# Designing a nanobody against a Trueperaceae N-acetyltransferase

The target is an N-acetyltransferase from a Trueperaceae bacterium: MSRASSSSEPEVKHNPAQQRFEIVLEEGTAVLVYMKVGDTLIFHHTEVPEALEGKGLASLLAKTGLDFVRENHITAGALCPFVKGYVEKHPEYQDLIKLRH

The starting nanobody, numbered sequentially along its chain: QVQLQESGGGLVQAGGSLKLSCTASGLTSSSYLMGWFRQIARKKREFVASILSSSGEINYLDSVKGRFIISRDDAKNTLYLQMNSLKPEDTAVYYCAAIPESELGFVTEDDFYWGQGTQVTVSS

A model of the two together, with the target as the first chain:
Amino acid sequence: MSRASSSSEPEVKHNPAQQRFEIVLEEGTAVLVYMKVGDTLIFHHTEVPEALEGKGLASLLAKTGLDFVRENHITAGALCPFVKGYVEKHPEYQDLIKLRH
Amino acid sequence: QVQLQESGGGLVQAGGSLKLSCTASGLTSSSYLMGWFRQIARKKREFVASILSSSGEINYLDSVKGRFIISRDDAKNTLYLQMNSLKPEDTAVYYCAAIPESELGFVTEDDFYWGQGTQVTVSS
């Protein structure tokens, strides 16, 4: 039985050898980079090429990275402002990254 | 209170070397994640290298691998960054940062202790 795949969102690939999540498109590559420290993924860099801005790619990367952390029962940190802002707007991830008041 | 002080920055020609130091005081935990970040002009601070004191686990920014070496001297509470084969694009203010290992997980940059920074300028 074949599975139909959705083409409405670009595919996010996890590249553990390079410690990043990536979306590779003809116009460029968007990345969310982390460092693994013990059982924590610390997201420290988000980059979306200018030609790909405004398409929600950084949000898709953040969602994918945080879902990975949850699915693997590890913890996360956010040294890049985008992931911190994403968690501020998406309370379902605030059990993974605590926001200070 | 934890305080971090960077030193060793300066002007160097492309291909040259510098060694940065970061002296820490007020450390109250048995283990810290310590690291170096850099900021080019008005751009966002970017991660350069880190070391976890308990295991010695090291991470580097890909563009500095093979050129930069992070190390530390536990007896002196000093973190080092040996920077070799320097390029003009390495020009930045370099910041030392630290966070207790027990506070890893659920962290943002606001949870780190930061130094004041040291300027590194690489001329062509």
């Amino acid at each position: 039985m074949s599975r139909a795949s959705s083409s409405s969102e670009p595919e996010v690939k996890h590249n553990p050898a390079q410690q990043r999540f990536e979306i590779v498109l003809e116009e460029g590559t968007a990345v969310l980079v982390y460092m693994k420290v013990g059982d924590t993924l610390i997201f420290h860099h988000t980059e979306v090429p200018e030609a790909l801005e405004g398409k929600g790619l950084a949000s898709l990367l953040a969602k994918t990275g945080l879902d990975f952390v949850r699915e693997n029962h590890i913890t996360a940190g956010a040294l890049c402002p985008f992931v911190k802002g994403y968690v501020e707007k998406h309370p379902e991830y605030q059990d993974l990254i605590k926001l200070r008041h | 209170q934890v305080q971090l002080q960077e030193s060793g920055g300066g002007l160097v020609q492309a291909g040259g070397s510098l060694k940065l130091s970061c002296t820490a005081s007020g450390l109250t935990s048995s283990s810290y994640l310590m690291g170096w970040f850099r900021q080019i002009a008005r751009k966002k601070r970017e991660f350069v290298a880190s070391i976890l004191s308990s295991s010695g686990e090291i991470n580097y920014l890909d563009s500095v691998k093979g050129r930069f070496i992070i190390s530390r001297d536990d007896a002196k509470n000093t973190l080092y960054l040996q920077m070799n084969s320097l390029k003009p694009e390495d020009t930045a203010v370099y910041y030392c940062a630290a966070i207790p290992e027990s506070e890893l997980g659920f962290v943002t940059e606001d949870d780190f202790y930061w130094g004041q920074g040291t300027q590194v300028t690489v001329s062509s």

All structures and binding effects here come from computation, not experiment.

## Mutant 1

What follows from changing the binder's glutamate 57 to tyrosine and glycine 105 to serine?

It ranks lower than the template, the best design so far, and has no reliable pose. Glu57, in CDR2, hydrogen-bonds to the target's Gly38 backbone in the template, but neither mutation can be singled out.

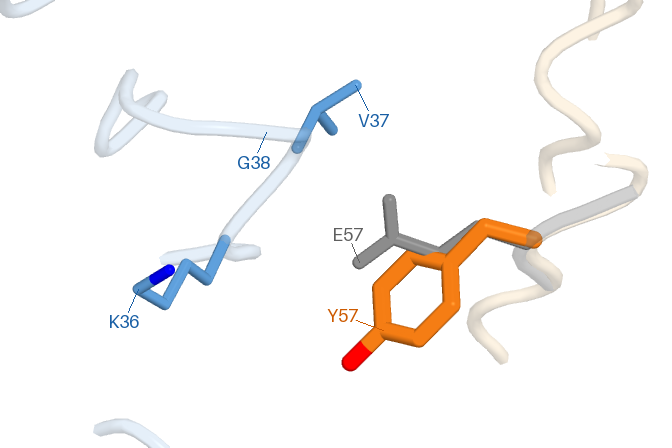
Glutamate 57 to tyrosine, overlaid on the template pose near target Gly38 (old side chain gray, new orange, target blue). Only one of the repeated predictions is pictured each time, with dashes for its possible hydrogen bonds; a bond that most other predictions lack is treated as absent in the text.

## Mutant 2

What about glutamate 57 to arginine, threonine 108 to proline, glutamate 109 to glutamine and aspartate 111 to lysine?

Predicted affinity falls sharply, and the placement is uncertain. CDR3's Asp111 had a salt bridge with target Arg100, so the added positive charge may be repelled.

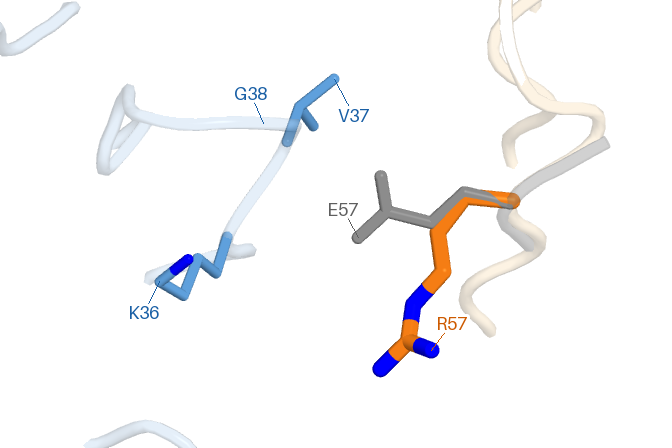
Glutamate 57 to arginine, overlaid on the template pose near target Val37 and Gly38.

## Mutant 3

How do leucine 52 to aspartate and threonine 108 to tryptophan fare?

The mutant ranks far lower, without a dependable pose. Leu52 rested on target Val37, plausibly a poor neighbor for a charge, while Thr108 lay against target Lys84.

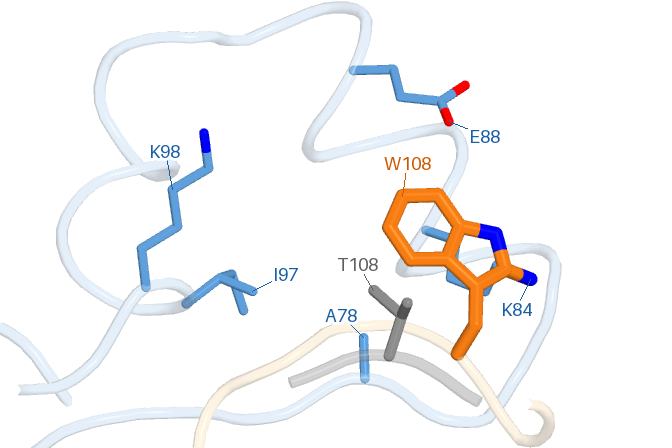
Threonine 108 to tryptophan, near target Lys84.

## Mutant 4

What comes of serine 50 to glycine, leucine 104 to proline and valine 107 to alanine?

Predicted affinity falls. Pro104 reaches target Arg100, and Ala107 keeps the backbone bond to target Ala78. However, Glu57 and Phe106 lose their hydrogen bonds to target Gly38 and Ala76, which may explain the drop.

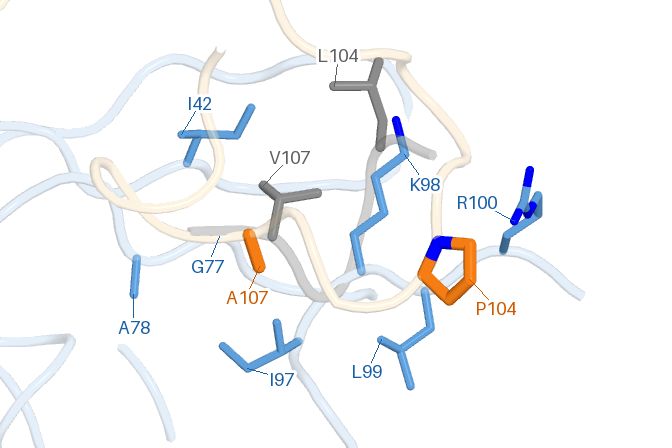
Valine 107 to alanine and leucine 104 to proline, with target Ala78 and Arg100.

## Mutant 5

Where do asparagine 59 to tyrosine, leucine 104 to phenylalanine, phenylalanine 106 to isoleucine and aspartate 111 to glycine leave the design?

It ranks far lower and cannot be placed reliably. The side chains that bonded to target Gln19 (Asn59) and Arg100 (Asp111) are gone, but the cause is unresolved.

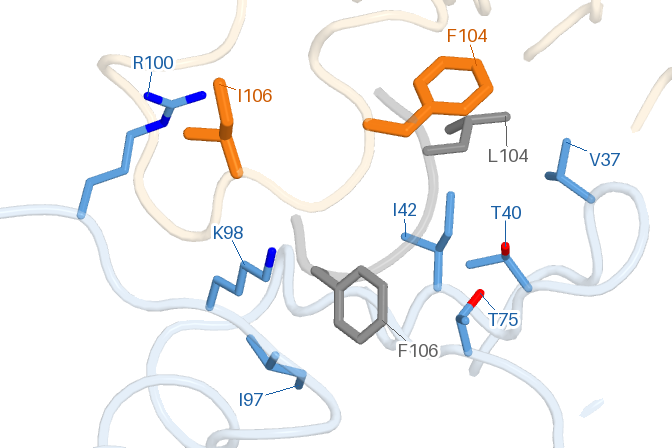
Phenylalanine 106 to isoleucine and leucine 104 to phenylalanine, overlaid on the template pose near target Ile42 and Thr75.

## Mutant 6

What happens with threonine 108 to arginine and aspartate 110 to tyrosine?

Predicted affinity falls steeply, with no clear pose. Asp110 formed a salt bridge with target Lys84. Removing that acid while adding a positive neighbor probably suits the lysine poorly.

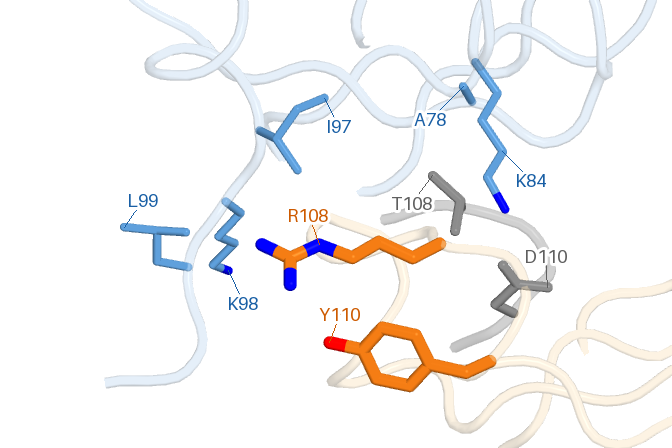
Threonine 108 to arginine and aspartate 110 to tyrosine, near target Lys84.

## Mutant 7

What is the effect of leucine 52 to tyrosine, leucine 104 to tryptophan and glycine 105 to leucine?

The design ranks lower. Tyr52 retains contact with target Val37, Trp104 meets target Val37 and Lys98, and Leu105 meets target Lys98 and Leu99. Yet Phe106 loses its backbone bond to target Ala76, suggesting the bulk displaces CDR3.

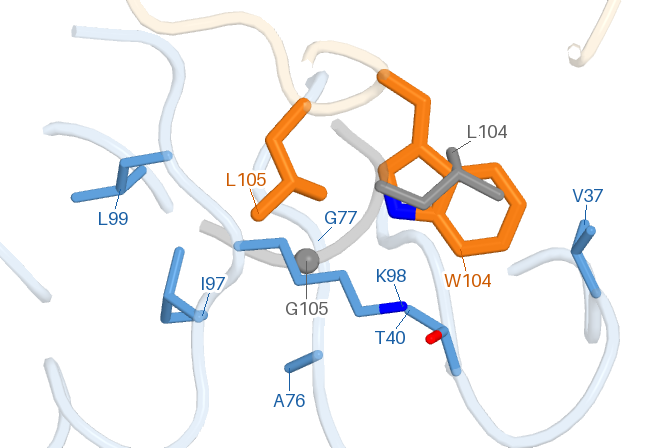
Glycine 105 to leucine and leucine 104 to tryptophan near target Val37 and Lys98, with the template overlaid on the mutant's pose.

## Mutant 8

How about leucine 33 to isoleucine, serine 50 to methionine, glutamate 57 to histidine and valine 107 to glutamine?

This ranks far lower. The first three positions faced the target's Met35 to Gly38 stretch, and Val107 bonded to target Ala78. Without a trustworthy pose, contacts offer no explanation.

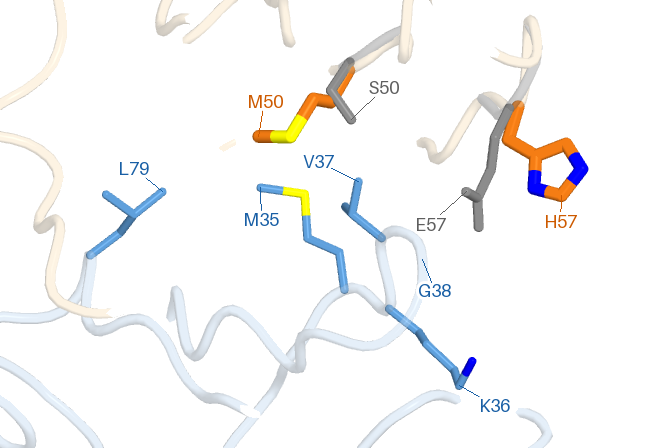
Glutamate 57 to histidine and serine 50 to methionine, overlaid on the template pose near target Met35 and Gly38.

## Mutant 9

What results from phenylalanine 106 to tyrosine, valine 107 to serine, threonine 108 to asparagine and aspartate 110 to proline?

Predicted affinity falls and the pose is doubtful. Pro110 cannot form Asp110's salt bridge with target Lys84, and may also constrain the loop that pairs with target Ala76 and Ala78.

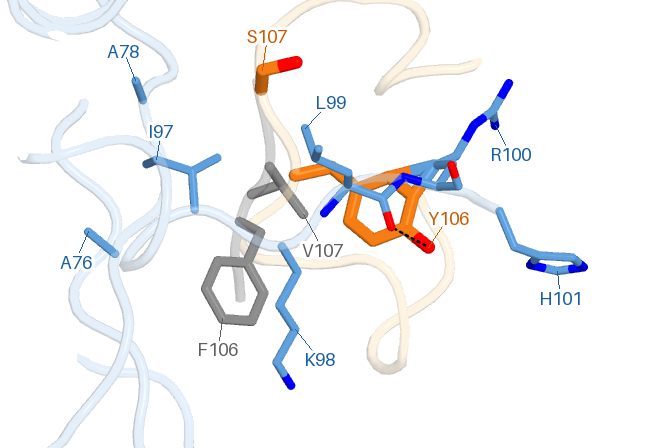
Phenylalanine 106 to tyrosine and valine 107 to serine, near target Ala76 and Ala78.

## Mutant 10

How does the design respond to leucine 52 to glycine, glutamate 57 to glutamine, glutamate 109 to methionine and phenylalanine 112 to methionine?

Predicted affinity rises greatly, making this the template. Where Glu109 only grazed the target, Met109 lies against its Leu79, Cys80 and Pro81 and forms a backbone bond with its Ala78. A flexible, nonpolar chain plausibly suits that patch.

Met112 keeps contact with target Leu79, and Leu104 settles onto target Val37 and Ile42. Gly52 gives up target Val37, and Gln57 lacks the bond to target Gly38. The mutations share the credit.

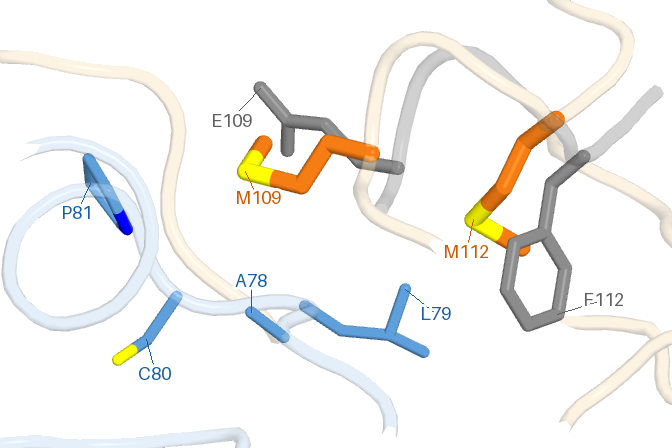
Glutamate 109 to methionine and phenylalanine 112 to methionine, with target Leu79 and Pro81.

## Mutant 11

What do valine 107 to isoleucine and methionine 112 to phenylalanine do?

The pair ranks far lower. Both positions keep their contacts, but Met109 loses its bond to target Ala78 and Leu104 leaves target Ile42. The bulkier side chains may unseat their neighbors.

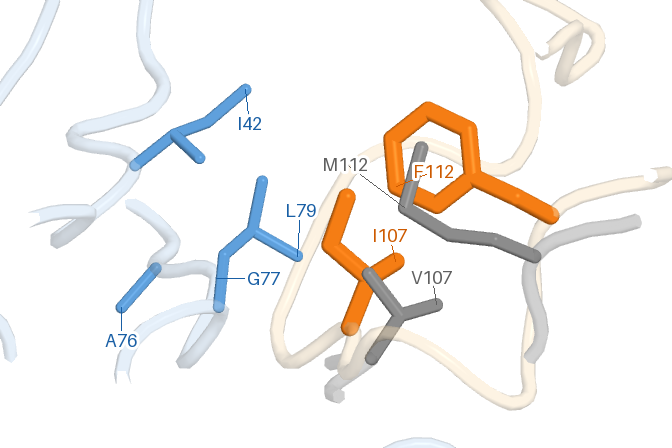
Valine 107 to isoleucine and methionine 112 to phenylalanine, near target Ile42 and Leu79.

## Mutant 12

What about serine 50 to isoleucine and glycine 105 to proline?

The mutant ranks higher and becomes the template. Both old residues made only faint contact. Ile50 now presses against target Met35 and His44, and Pro105 against target Thr75. Proline may also stiffen CDR3 in a useful shape.

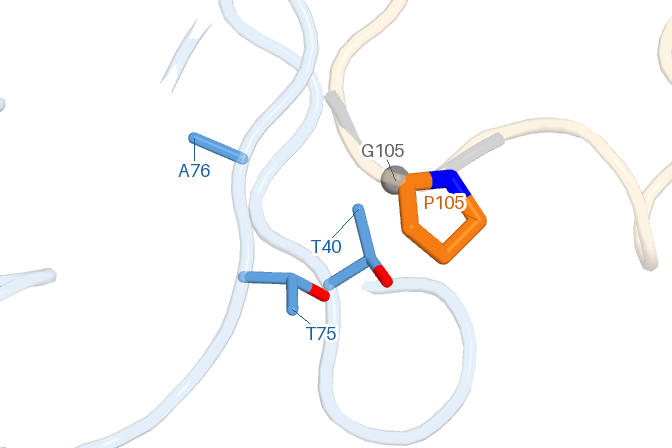
Glycine 105 to proline, beside target Thr75.

## Mutant 13

What follows from isoleucine 50 to serine, glycine 52 to leucine and phenylalanine 106 to glycine?

Predicted affinity rises, and all three mutations carry into the template. Leu52 regains target Val37, while Ser50 only brushes target Met35, which Leu33 and Phe47 now contact. Gly106 sheds the ring's packing on target Thr75, Leu96 and Lys98 but keeps backbone bonds to target Ala76 and Lys98. The backbone appears to be what matters here.

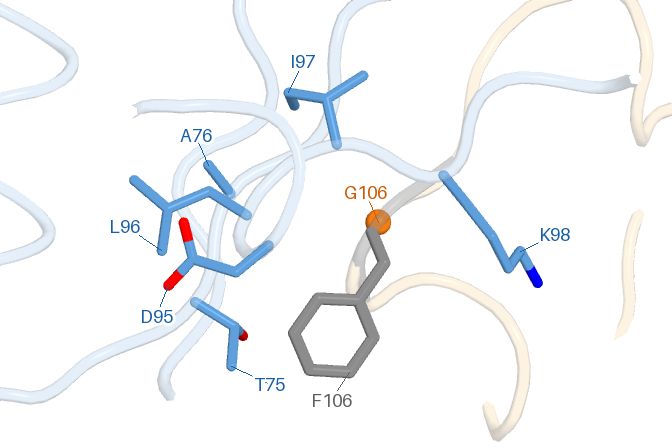
Phenylalanine 106 to glycine, with target Ala76, Leu96 and Lys98.

## Mutant 14

How do serine 50 to phenylalanine, glycine 106 to tyrosine, threonine 108 to aspartate and methionine 109 to alanine compare?

They rank far lower. Phe50 and Tyr106 add packing, and Asp108 gains a salt bridge with target Lys84. Those gains may be outweighed as framework Phe37 and Phe47 leave target Leu79 and Met35, and Gln57 loses a bond to target Lys36.

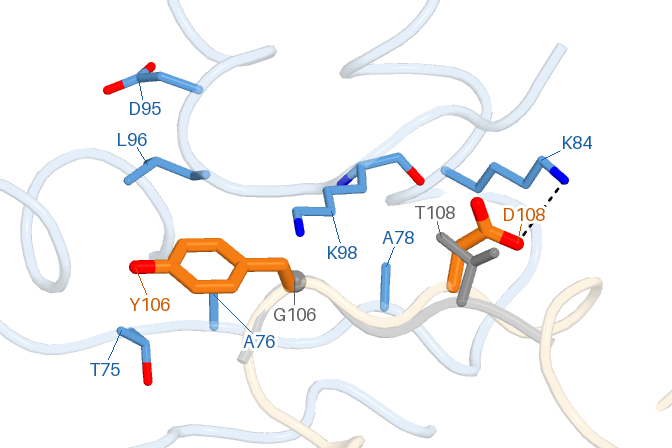
Glycine 106 to tyrosine and threonine 108 to aspartate, near target Leu96 and Lys84.

## Mutant 15

What comes of serine 50 to aspartate and leucine 104 to valine?

Predicted affinity falls markedly, although Asp50 hydrogen-bonds to target His44 and Val104 adds contact with target Thr40. Leu33 and Phe47 both leave target Met35, and burying a charge beside that methionine may be costly.

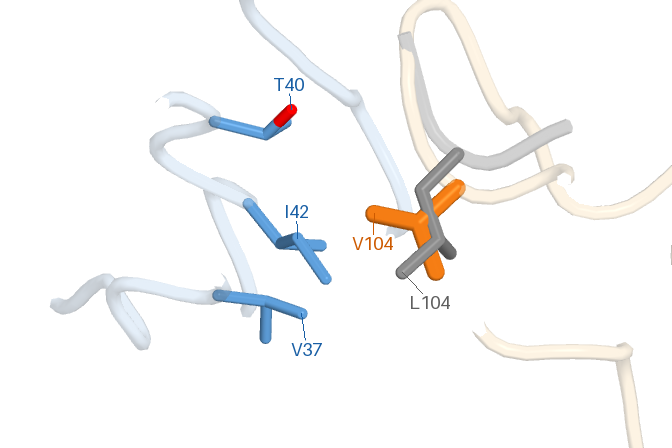
Leucine 104 to valine, with target Val37, Thr40 and Ile42.

## Mutant 16

What happens with serine 50 to tryptophan, methionine 109 to tyrosine and aspartate 110 to isoleucine?

The design ranks far lower. Trp50 meets target Met35, and Tyr109 spreads over target Leu79, Pro81 and Lys84. Ile110, however, forfeits the salt bridge to target Lys84 and the hydrogen bond to target Arg100, a likely source of the loss.

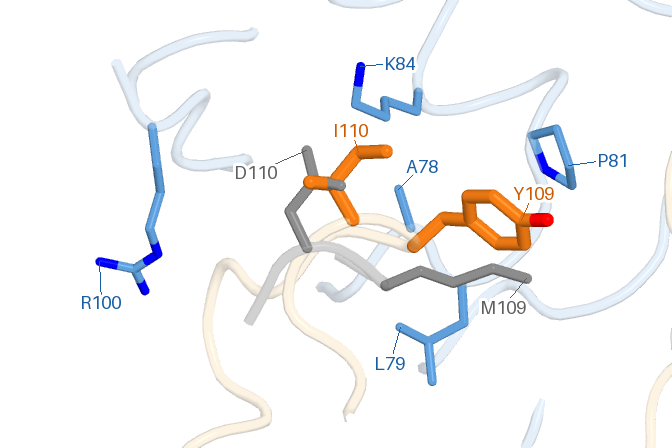
Methionine 109 to tyrosine and aspartate 110 to isoleucine, near target Leu79, Lys84 and Arg100.

## Mutant 17

Where do asparagine 59 to histidine, threonine 108 to isoleucine and aspartate 111 to serine lead?

Predicted affinity holds about steady, so the template stays. His59 keeps contact with target Met35, Ile108 adds target Leu99, and Ser111 trades the salt bridge with target Arg100 for contact with target His101. That bridge is either dispensable or compensated.

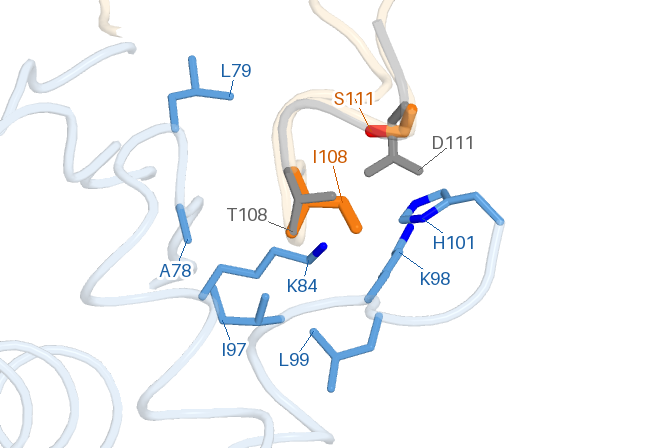
Threonine 108 to isoleucine and aspartate 111 to serine, with target Leu99 and His101.

## Mutant 18

How do serine 50 to threonine, leucine 52 to phenylalanine, threonine 108 to asparagine and aspartate 110 to histidine fare?

The mutant ranks lower. Phe52 adds contact with target Met35 as Leu33 and Phe47 lose theirs, and Asn108 bonds to the target's Lys98 backbone. His110 lacks the aspartate's links to target Lys84 and Arg100, again suggesting that the acid matters.

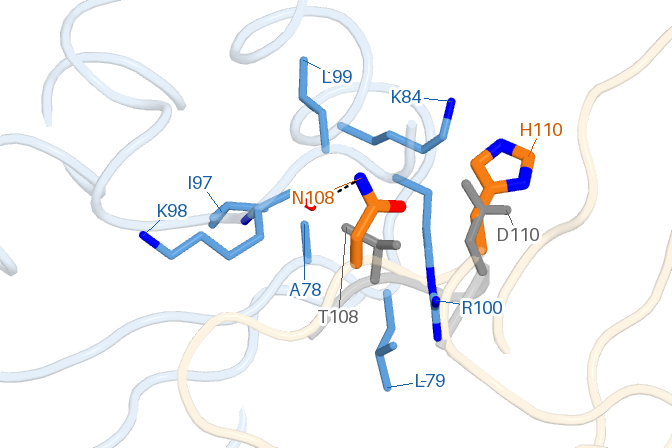
Threonine 108 to asparagine and aspartate 110 to histidine, near target Lys84, Lys98 and Arg100.

## What the predictions favor

Mutant 13 is the best design, ranking far higher than the start with a confidently predicted interface: QVQLQESGGGLVQAGGSLKLSCTASGLTSSSYLMGWFRQIARKKREFVASILSSSGQINYLDSVKGRFIISRDDAKNTLYLQMNSLKPEDTAVYYCAAIPESELPGVTMDDMYWGQGTQVTVSS

It differs from the start at Gln57, Pro105, Gly106, Met109 and Met112.

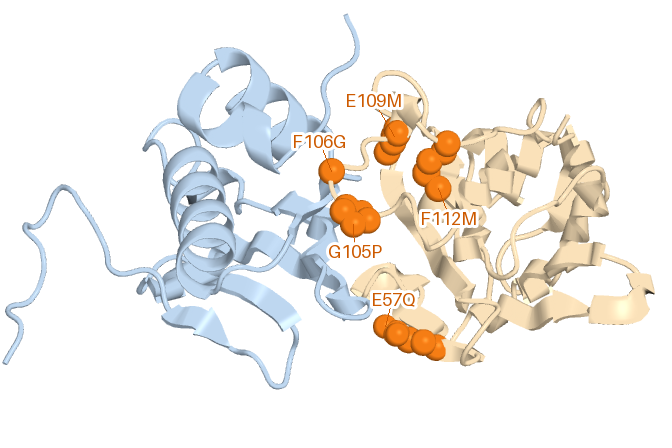
The final complex, target pale blue and binder pale orange, with side chains that differ from the start as orange spheres.

The predictions favor a CDR3 whose backbone pairs with target Ala76, Ala78 and Lys98 through Gly106 and Val107, preceded by Leu104 on target Val37 and Ile42 and a compact Pro105 on target Thr75. Flexible, nonpolar methionines at 109 and 112 suit target Leu79, and Asp110 complements target Lys84 and Arg100. Outside CDR3, hydrophobic Leu33, Phe47 and Leu52 cover target Met35 and Val37, with a small serine sufficient at 50. Binder positions 59, 108 and 111 show some tolerance.

Every mutant that replaces Leu104, Val107 or Asp110 ranks lower, though always alongside other mutations. The predictions also caution against acids at binder positions 50 and 52, positive charges facing target Lys84 or Arg100, and bulk that adds contacts at the expense of CDR3's backbone bonds.